Nanobody replacements against a secondary thiamine-phosphate synthase enzyme

Target, from Actinomycetota: MRSVTTTVEVAAPQRYDYLDLTEELQRAIKDSGVTDGAAIVFCAHTTCALLINEWEDGAMRDFRSRMQHLVPEDVYYAHDDLDRRTQNLEESHERRNGHSHVKAMLLSASSHAIPVIAGEPAFGRWQRLILFEMDEPKERQVLFQVFGE

Starting nanobody: QVQLVESGGGVVQPGRSLRLSCAASGSLSSNYVMGWYRQAPGKQRELVASITFILDSTNYADSVKGRFTISRDNSKNTMYLQMNSLKPEDTAVYYCYAESRVRVKNPDSSNNEYWGQGTQVTVSS

Modelled complex:
Amino acid sequence: MRSVTTTVEVAAPQRYDYLDLTEELQRAIKDSGVTDGAAIVFCAHTTCALLINEWEDGAMRDFRSRMQHLVPEDVYYAHDDLDRRTQNLEESHERRNGHSHVKAMLLSASSHAIPVIAGEPAFGRWQRLILFEMDEPKERQVLFQVFGE
Amino acid sequence: QVQLVESGGGVVQPGRSLRLSCAASGSLSSNYVMGWYRQAPGKQRELVASITFILDSTNYADSVKGRFTISRDNSKNTMYLQMNSLKPEDTAVYYCYAESRVRVKNPDSSNNEYWGQGTQVTVSS
Repeated sequence: MRSVTTTVEVAAPQRYDYLDLTEELQRAIKDSGVTDGAAIVFCAHTTCALLINEWEDGAMRDFRSRMQHLVPEDVYYAHDDLDRRTQNLEESHERRNGHSHVKAMLLSASSHAIPVIAGEPAFGRWQRLILFEMDEPKERQVLFQVFGE
Repeated sequence: QVQLVESGGGVVQPGRSLRLSCAASGSLSSNYVMGWYRQAPGKQRELVASITFILDSTNYADSVKGRFTISRDNSKNTMYLQMNSLKPEDTAVYYCYAESRVRVKNPDSSNNEYWGQGTQVTVSS
């Protein structure tokens, strides 16, 4: 039984942009020596999401557009109301990002468990591991924990 | 291995236009950002414009917004910079640039960036 954790640091260029982490996951599995088991992928942030879906321009443009429509930026969010908010202010944030927290909660996409079969992630033909940035470009930490035989 | 080759530089009068091209030999993954940097004599290299491979999202330096346009032709693996309304302060060596936005924390960082050799743009009367 092995358990190996790899950290990937990434930065999407702009809000609502995507990064394809599939090759990085495949490499982490190979480097772990695990042939049969599972990989946990985890985004250690509150305002980005890990998605498993098709890497296709139309689908990704639609998703970005629909998320912006469903959770608009230009409405009131208590998280952004510095006149009333008292918690977690040590890092002082000039930017309004309440929408990104709501989007992240709706997606509930901090983590996935992916079967490892014959040394590969058990993705379907069109599935890719995608990081989606909903706040501002900055360094994001994504963990791959691979365990099994 | 990727190589970037610029073309299209030259000498032009103020108010005129130039179009720079950057052809990539080899494959860049979808996680790359490509762009143009410029360096005037005695100054630091600065970002001019950048573009992503997914959805072609663009970013521009304030000094060139509204005058320069970056674009890509995916079928030709080529990036372009259309430079309109050129000013003397745009005089510089322009470098094509590509950078991966994904870094593995564990050992052996691969080379994450590629640079062209540069092409001179001179705006003078």

The site spans a target strand around T7 and E9, the stretch from A11 to E24, and a patch from W55 to R61. The nanobody's CDR3 pairs with the strand through backbone hydrogen bonds. CDR1 lies against target L19, D20 and W55, while CDR2 reaches from target P13 to R61.

Residues are numbered sequentially along each chain, without an antibody scheme, and every replacement is in the binder. All structures and changes in binding are computed, and none has been checked by experiment.

Trial 1. T52W, S57Q and K105H are made in the starting design. T52 rests on target P13, S57 hydrogen-bonds to target D17, and K105 pairs with the backbone of target T7 and forms a salt bridge with E9. The combination is predicted to be very harmful. No reliable binding position emerges; tryptophan may be too large beside P13, but its effect is not isolated.

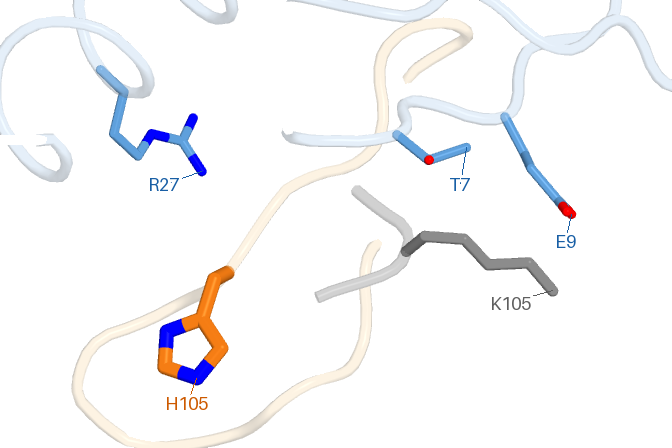
K105H overlaid on the earlier pose near target T7, E9 and R27, with the old side chain gray, the new one orange and target residues blue. Dashes in these pictures mark polar contacts in a single prediction; the text counts only contacts that most of the models share.

Trial 2. V33F, N59T and V104K change all three CDRs. V33 lies against target P13, N59 grazes target Q14, and V104 sits loosely between the target strand and the helix bearing E24 and R27. The modelled interface deteriorates sharply. The new contacts are uncertain, though crowding at P13 or repulsion from R27 could contribute.

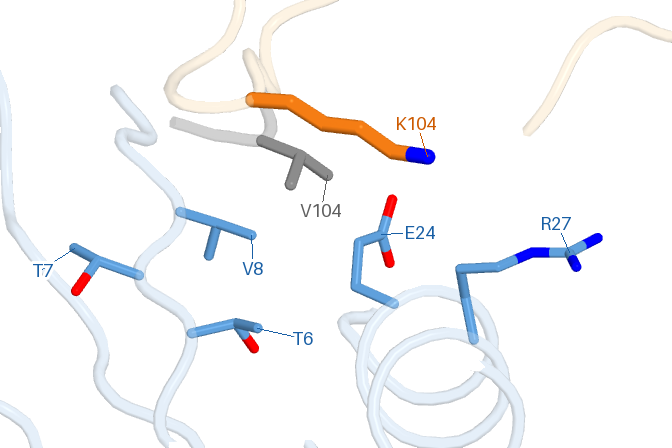
V104K beside target T6, T7, V8, E24 and R27.

Trial 3. S30F, S57Y and K105Y put aromatic rings where the binder touches target W55, D17 and the T7/E9 pair, respectively. This is expected to hurt badly. The nanobody cannot be placed reliably, perhaps because the rings do not fit where smaller or more flexible side chains do.

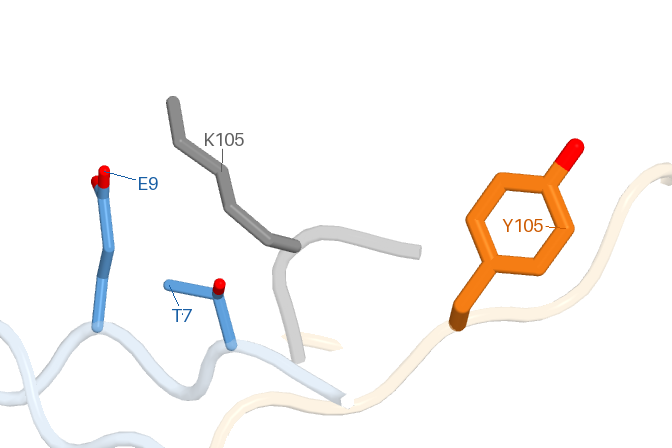
K105Y overlaid on the earlier pose, with target T7 and E9.

Trial 4. T52V alters a contact with target P13, while V104E and N106S replace residues that only brush the target strand. Together they are predicted to be harmful. V52 still meets P13, S106 has no lasting partner, and binder K105 loses its backbone bond to target T7. E104 forms a salt bridge with target R27 but approaches target E24, whose repulsion may disturb the strand pairing.

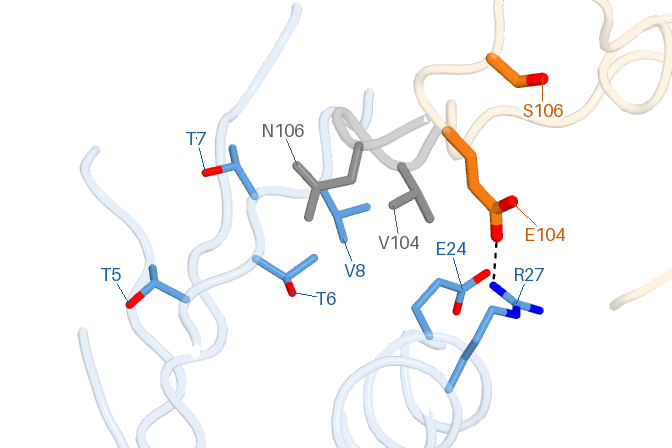
V104E and N106S near target T5 to V8, E24 and R27.

Trial 5. L55D and T58N change CDR2, where L55 nestles against target Y18, D57 and R61 and the T58 backbone bonds to target Q14. The modelled interface deteriorates greatly, leaving no dependable arrangement. A plausible cause is the exchange of hydrophobic contact for a negative charge beside target D57.

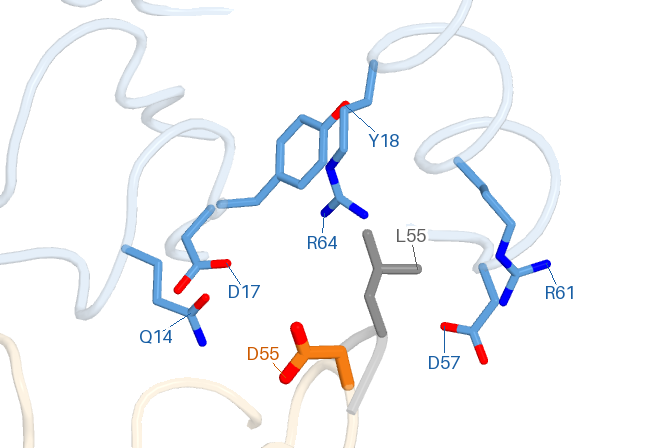
L55D with target Y18, D57, R61 and R64.

Trial 6. N31L and R101D replace two residues that touch target L19. N31 also hydrogen-bonds to the backbone of target D20, and R101 to that of target A11. The pair is expected to hurt severely. No trustworthy pose shows why, but leucine has no side-chain hydrogen bonds to offer, and aspartate may suit this acidic neighborhood poorly.

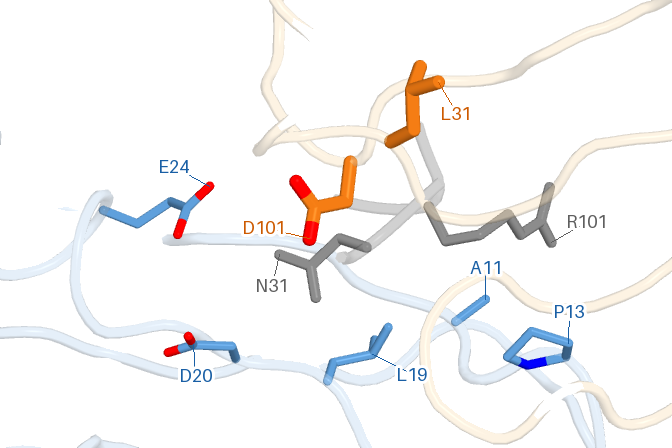
R101D and N31L overlaid on the earlier pose, with target A11, L19 and D20.

Trial 7. R103M and P107W change CDR3. R103 pairs with the backbone of target E9 and forms a salt bridge with target E139, while P107 has no stable contact. The modelled interface improves, and this becomes the best design so far. W107 lies on target helix residues E24, R27 and A28, M103 keeps the backbone bond, and binder V104 settles onto target V8. The added packing probably outweighs the salt bridges lost at binder positions 103 and 105.

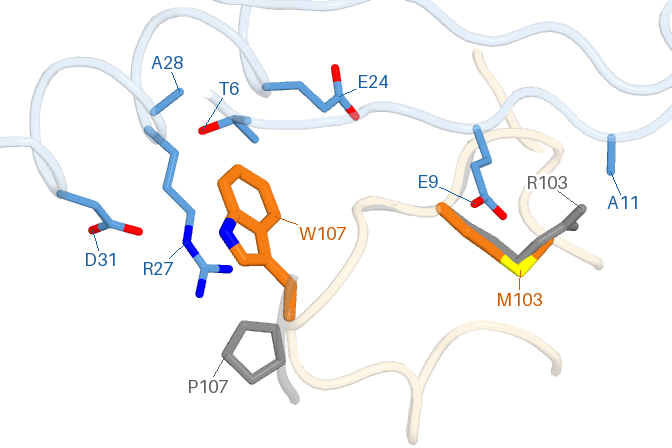
R103M and P107W with target E9, E24, R27 and A28.

Trial 8. N31W, M103S and W107H are made in that design, where N31 meets target L19 and D20, M103 pairs with target E9, and W107 covers the helix. The set is predicted to be strongly harmful. With no settled pose, lost hydrogen bonding at 31 and a smaller ring at 107 both remain possible causes.

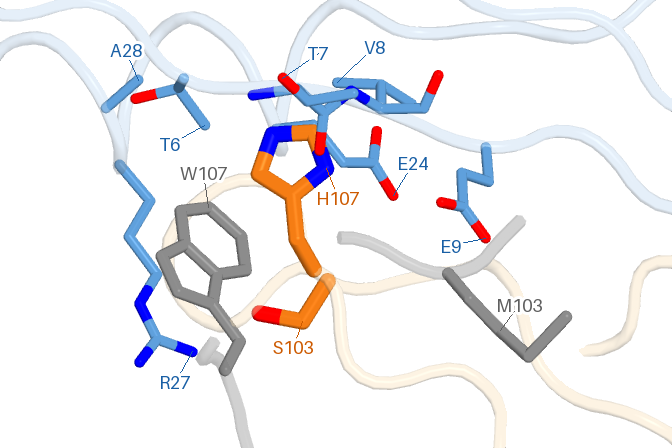
W107H and M103S overlaid on the earlier pose, with target E9, E24, R27 and A28.

Trial 9. S57R and R101P accompany the reversal M103R. In the best design so far, S57 only skims target R64, R101 contacts target A11 and L19 and forms a salt bridge with D17, and M103 pairs with target E9. The replacements are expected to help and are carried forward. Binder R57 takes over the D17 salt bridge and hydrogen-bonds to target Q14 and the backbones of R15 and Y16. This network may explain the gain, despite the nearby positive charge of target R64. P101 retains the A11 backbone bond and L19 contact, and R103 retains the E9 pairing.

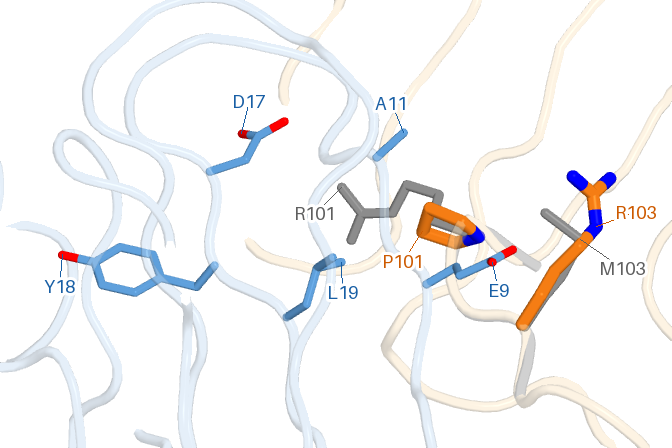
R101P and M103R with target E9, A11, D17 and L19.

Trial 10. P101Y alone replaces the proline that bonds to target A11 and rests on L19. The modelled interface deteriorates. Tyrosine keeps the backbone bond but leaves L19 for target A11 and P13, while binder V33 loses P13 and V104 loses target E24. The ring seems to displace existing packing.

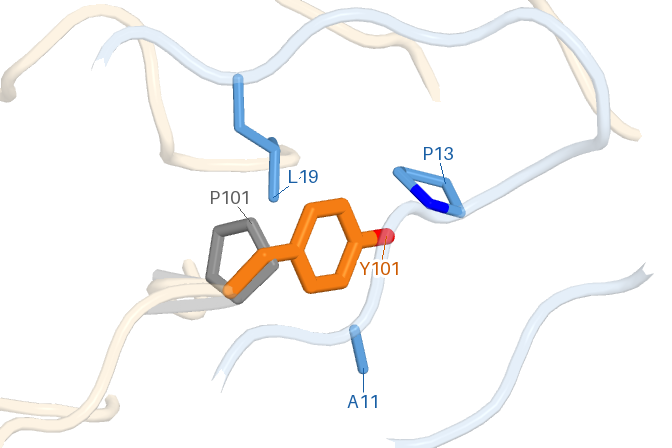
P101Y with target A11, P13 and L19.

Trial 11. N31P, L55N and V104I are combined. N31 touches target L19 and D20, L55 touches target Y18, D57 and R61, and V104 touches target V8 and E24. They are predicted to be very harmful. The binding geometry is unresolved, so loss of the N31 hydrogen bond is only one candidate explanation.

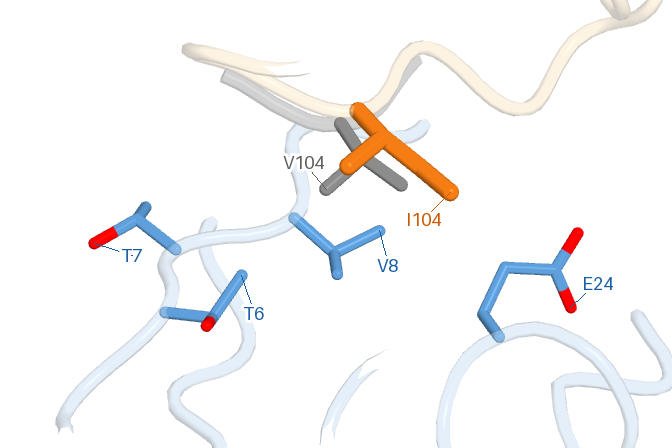
V104I beside target T6, T7, V8 and E24.

Trial 12. W107A removes the ring lying on target E24, R27 and A28. This is expected to hurt. Alanine makes no lasting contact and binder V104 leaves target V8, although K105 regains its salt bridge with target E9. This single replacement supports the idea that tryptophan's broad face anchors CDR3 on the helix.

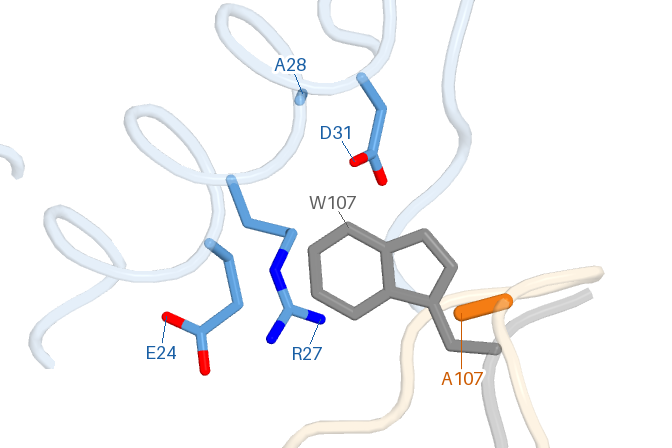
W107A with target E24, R27, A28 and D31.

Trial 13. V104D and K105S replace a valine against target V8 and E24 and a lysine paired with target T7. The modelled interface deteriorates severely. D104 keeps V8 and gains a salt bridge with target R27, but S105 hardly reaches T7 and binder W107 loses E24. As in trial 4, a bridge to R27 apparently cannot compensate for disrupted strand pairing.

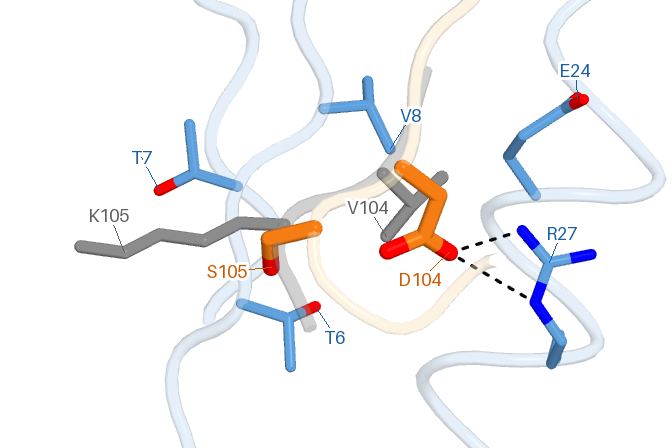
V104D and K105S with target T7, V8, E24 and R27.

Trial 14. S109P changes a CDR3 residue with no regular target partner. It is predicted to be harmless but no better, and is not kept. Proline also stays clear of the target, which probably explains the tolerance, although binder T58 loses its bond to target Q14.

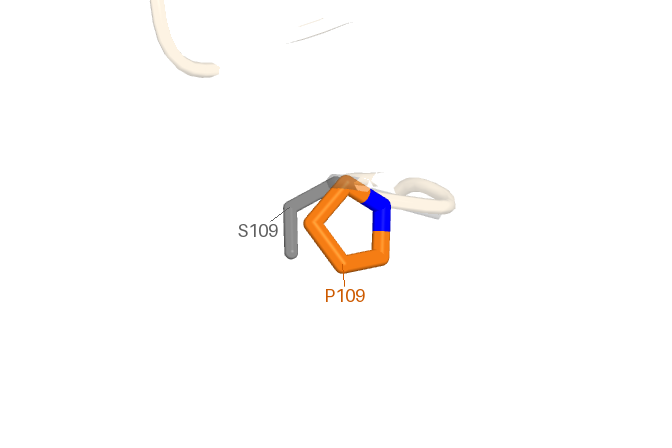
S109P, with no target residue close enough to draw.

Trial 15. L55Q puts an amide where leucine meets target Y18, D57 and R61. Predicted binding is essentially unchanged, and leucine stays. Glutamine keeps the R61 contact and hydrogen-bonds to target D57 and R64, so polar bonds appear to offset the lost Y18 packing.

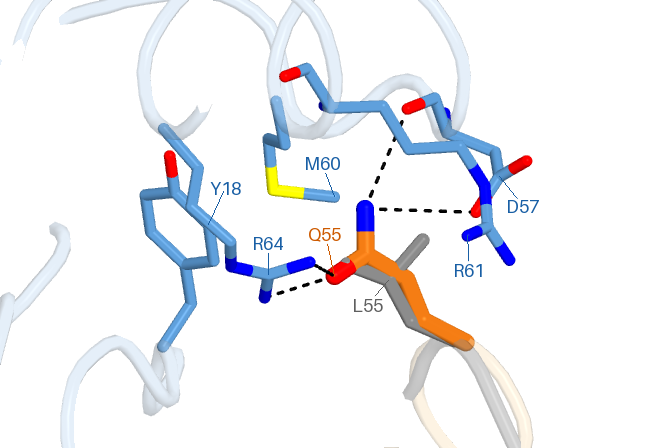
L55Q with target Y18, D57, M60, R61 and R64.

Trial 16. N31Y replaces the asparagine that touches target L19 and bonds to the D20 backbone. On its own, it is expected to hurt greatly. Tyrosine touches D20 and hydrogen-bonds to target E24, but the backbone bond and L19 contact disappear, and binder T52 loses target P13. The position seems to need a compact polar group, consistent with the combinations containing leucine, tryptophan or proline here.

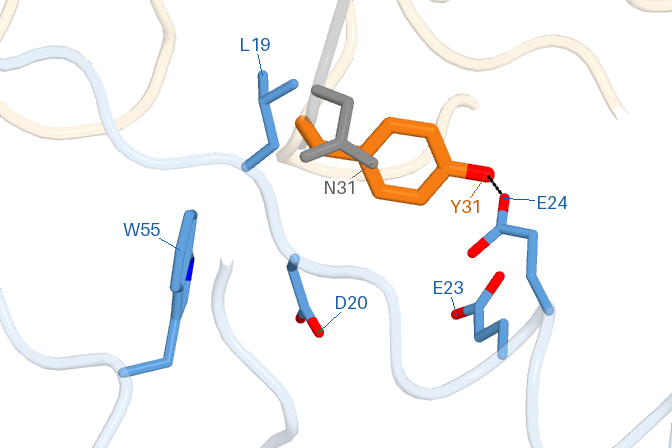
N31Y with target L19, D20, E23, E24 and W55.

Trial 17. I54A shortens a CDR2 side chain that lies against target W55 and M60. The replacement is predicted to be helpful and is kept. A54 still touches W55, while binder L55 picks up M60 and bonds through its backbone to target R61. Binder T58 loses its bond to target Q14. The smaller side chain may let the loop sit closer to the helix.

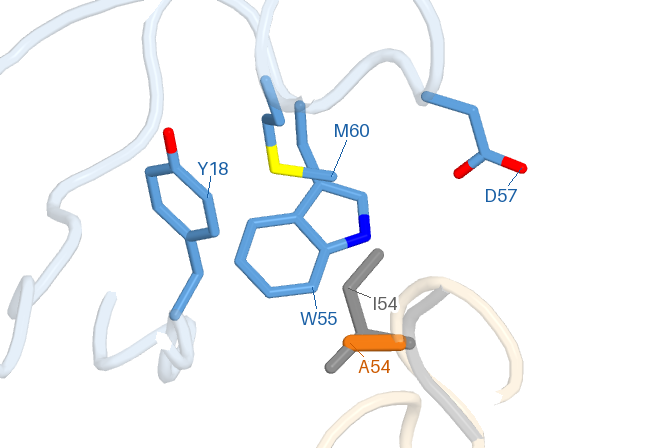
I54A with target Y18, W55, D57 and M60.

The best design overall comes from trial 17 and carries I54A, S57R, R101P and P107W. Its interface is modelled with confidence and is predicted to be far better than the starting one.

Final nanobody: QVQLVESGGGVVQPGRSLRLSCAASGSLSSNYVMGWYRQAPGKQRELVASITFALDRTNYADSVKGRFTISRDNSKNTMYLQMNSLKPEDTAVYYCYAESPVRVKNWDSSNNEYWGQGTQVTVSS

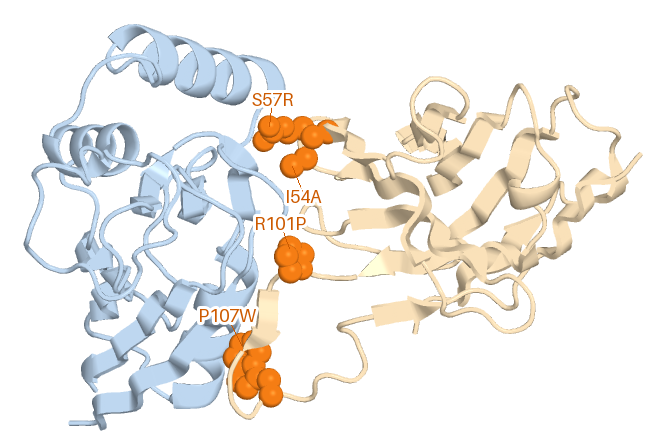
The final complex, with the target pale blue, the binder pale orange and side chains that differ from the start as orange spheres.

The predictions favor a CDR3 whose backbone at 101, 103 and 105 pairs with target A11, E9 and T7. Around it, compact nonpolar side chains supply packing: P101 on target L19, V102 on V10 and L21, and V104 on V8. A broad aromatic at binder 107 covers target E24, R27 and A28.

In the other loops, they favor asparagine at 31 for the target D20 backbone, a small residue at 54 beside target W55, and leucine or glutamine at 55. Arginine at 57 appears to suit target D17 and the adjoining backbone, though it is never tested alone.

The clearest things to avoid are tyrosine at binder 31 or 101 and removal of the ring at 107. Acidic residues at 55 or 104, large rings facing target P13, and replacements of binder K105 are also disfavored, but that evidence comes only from combinations.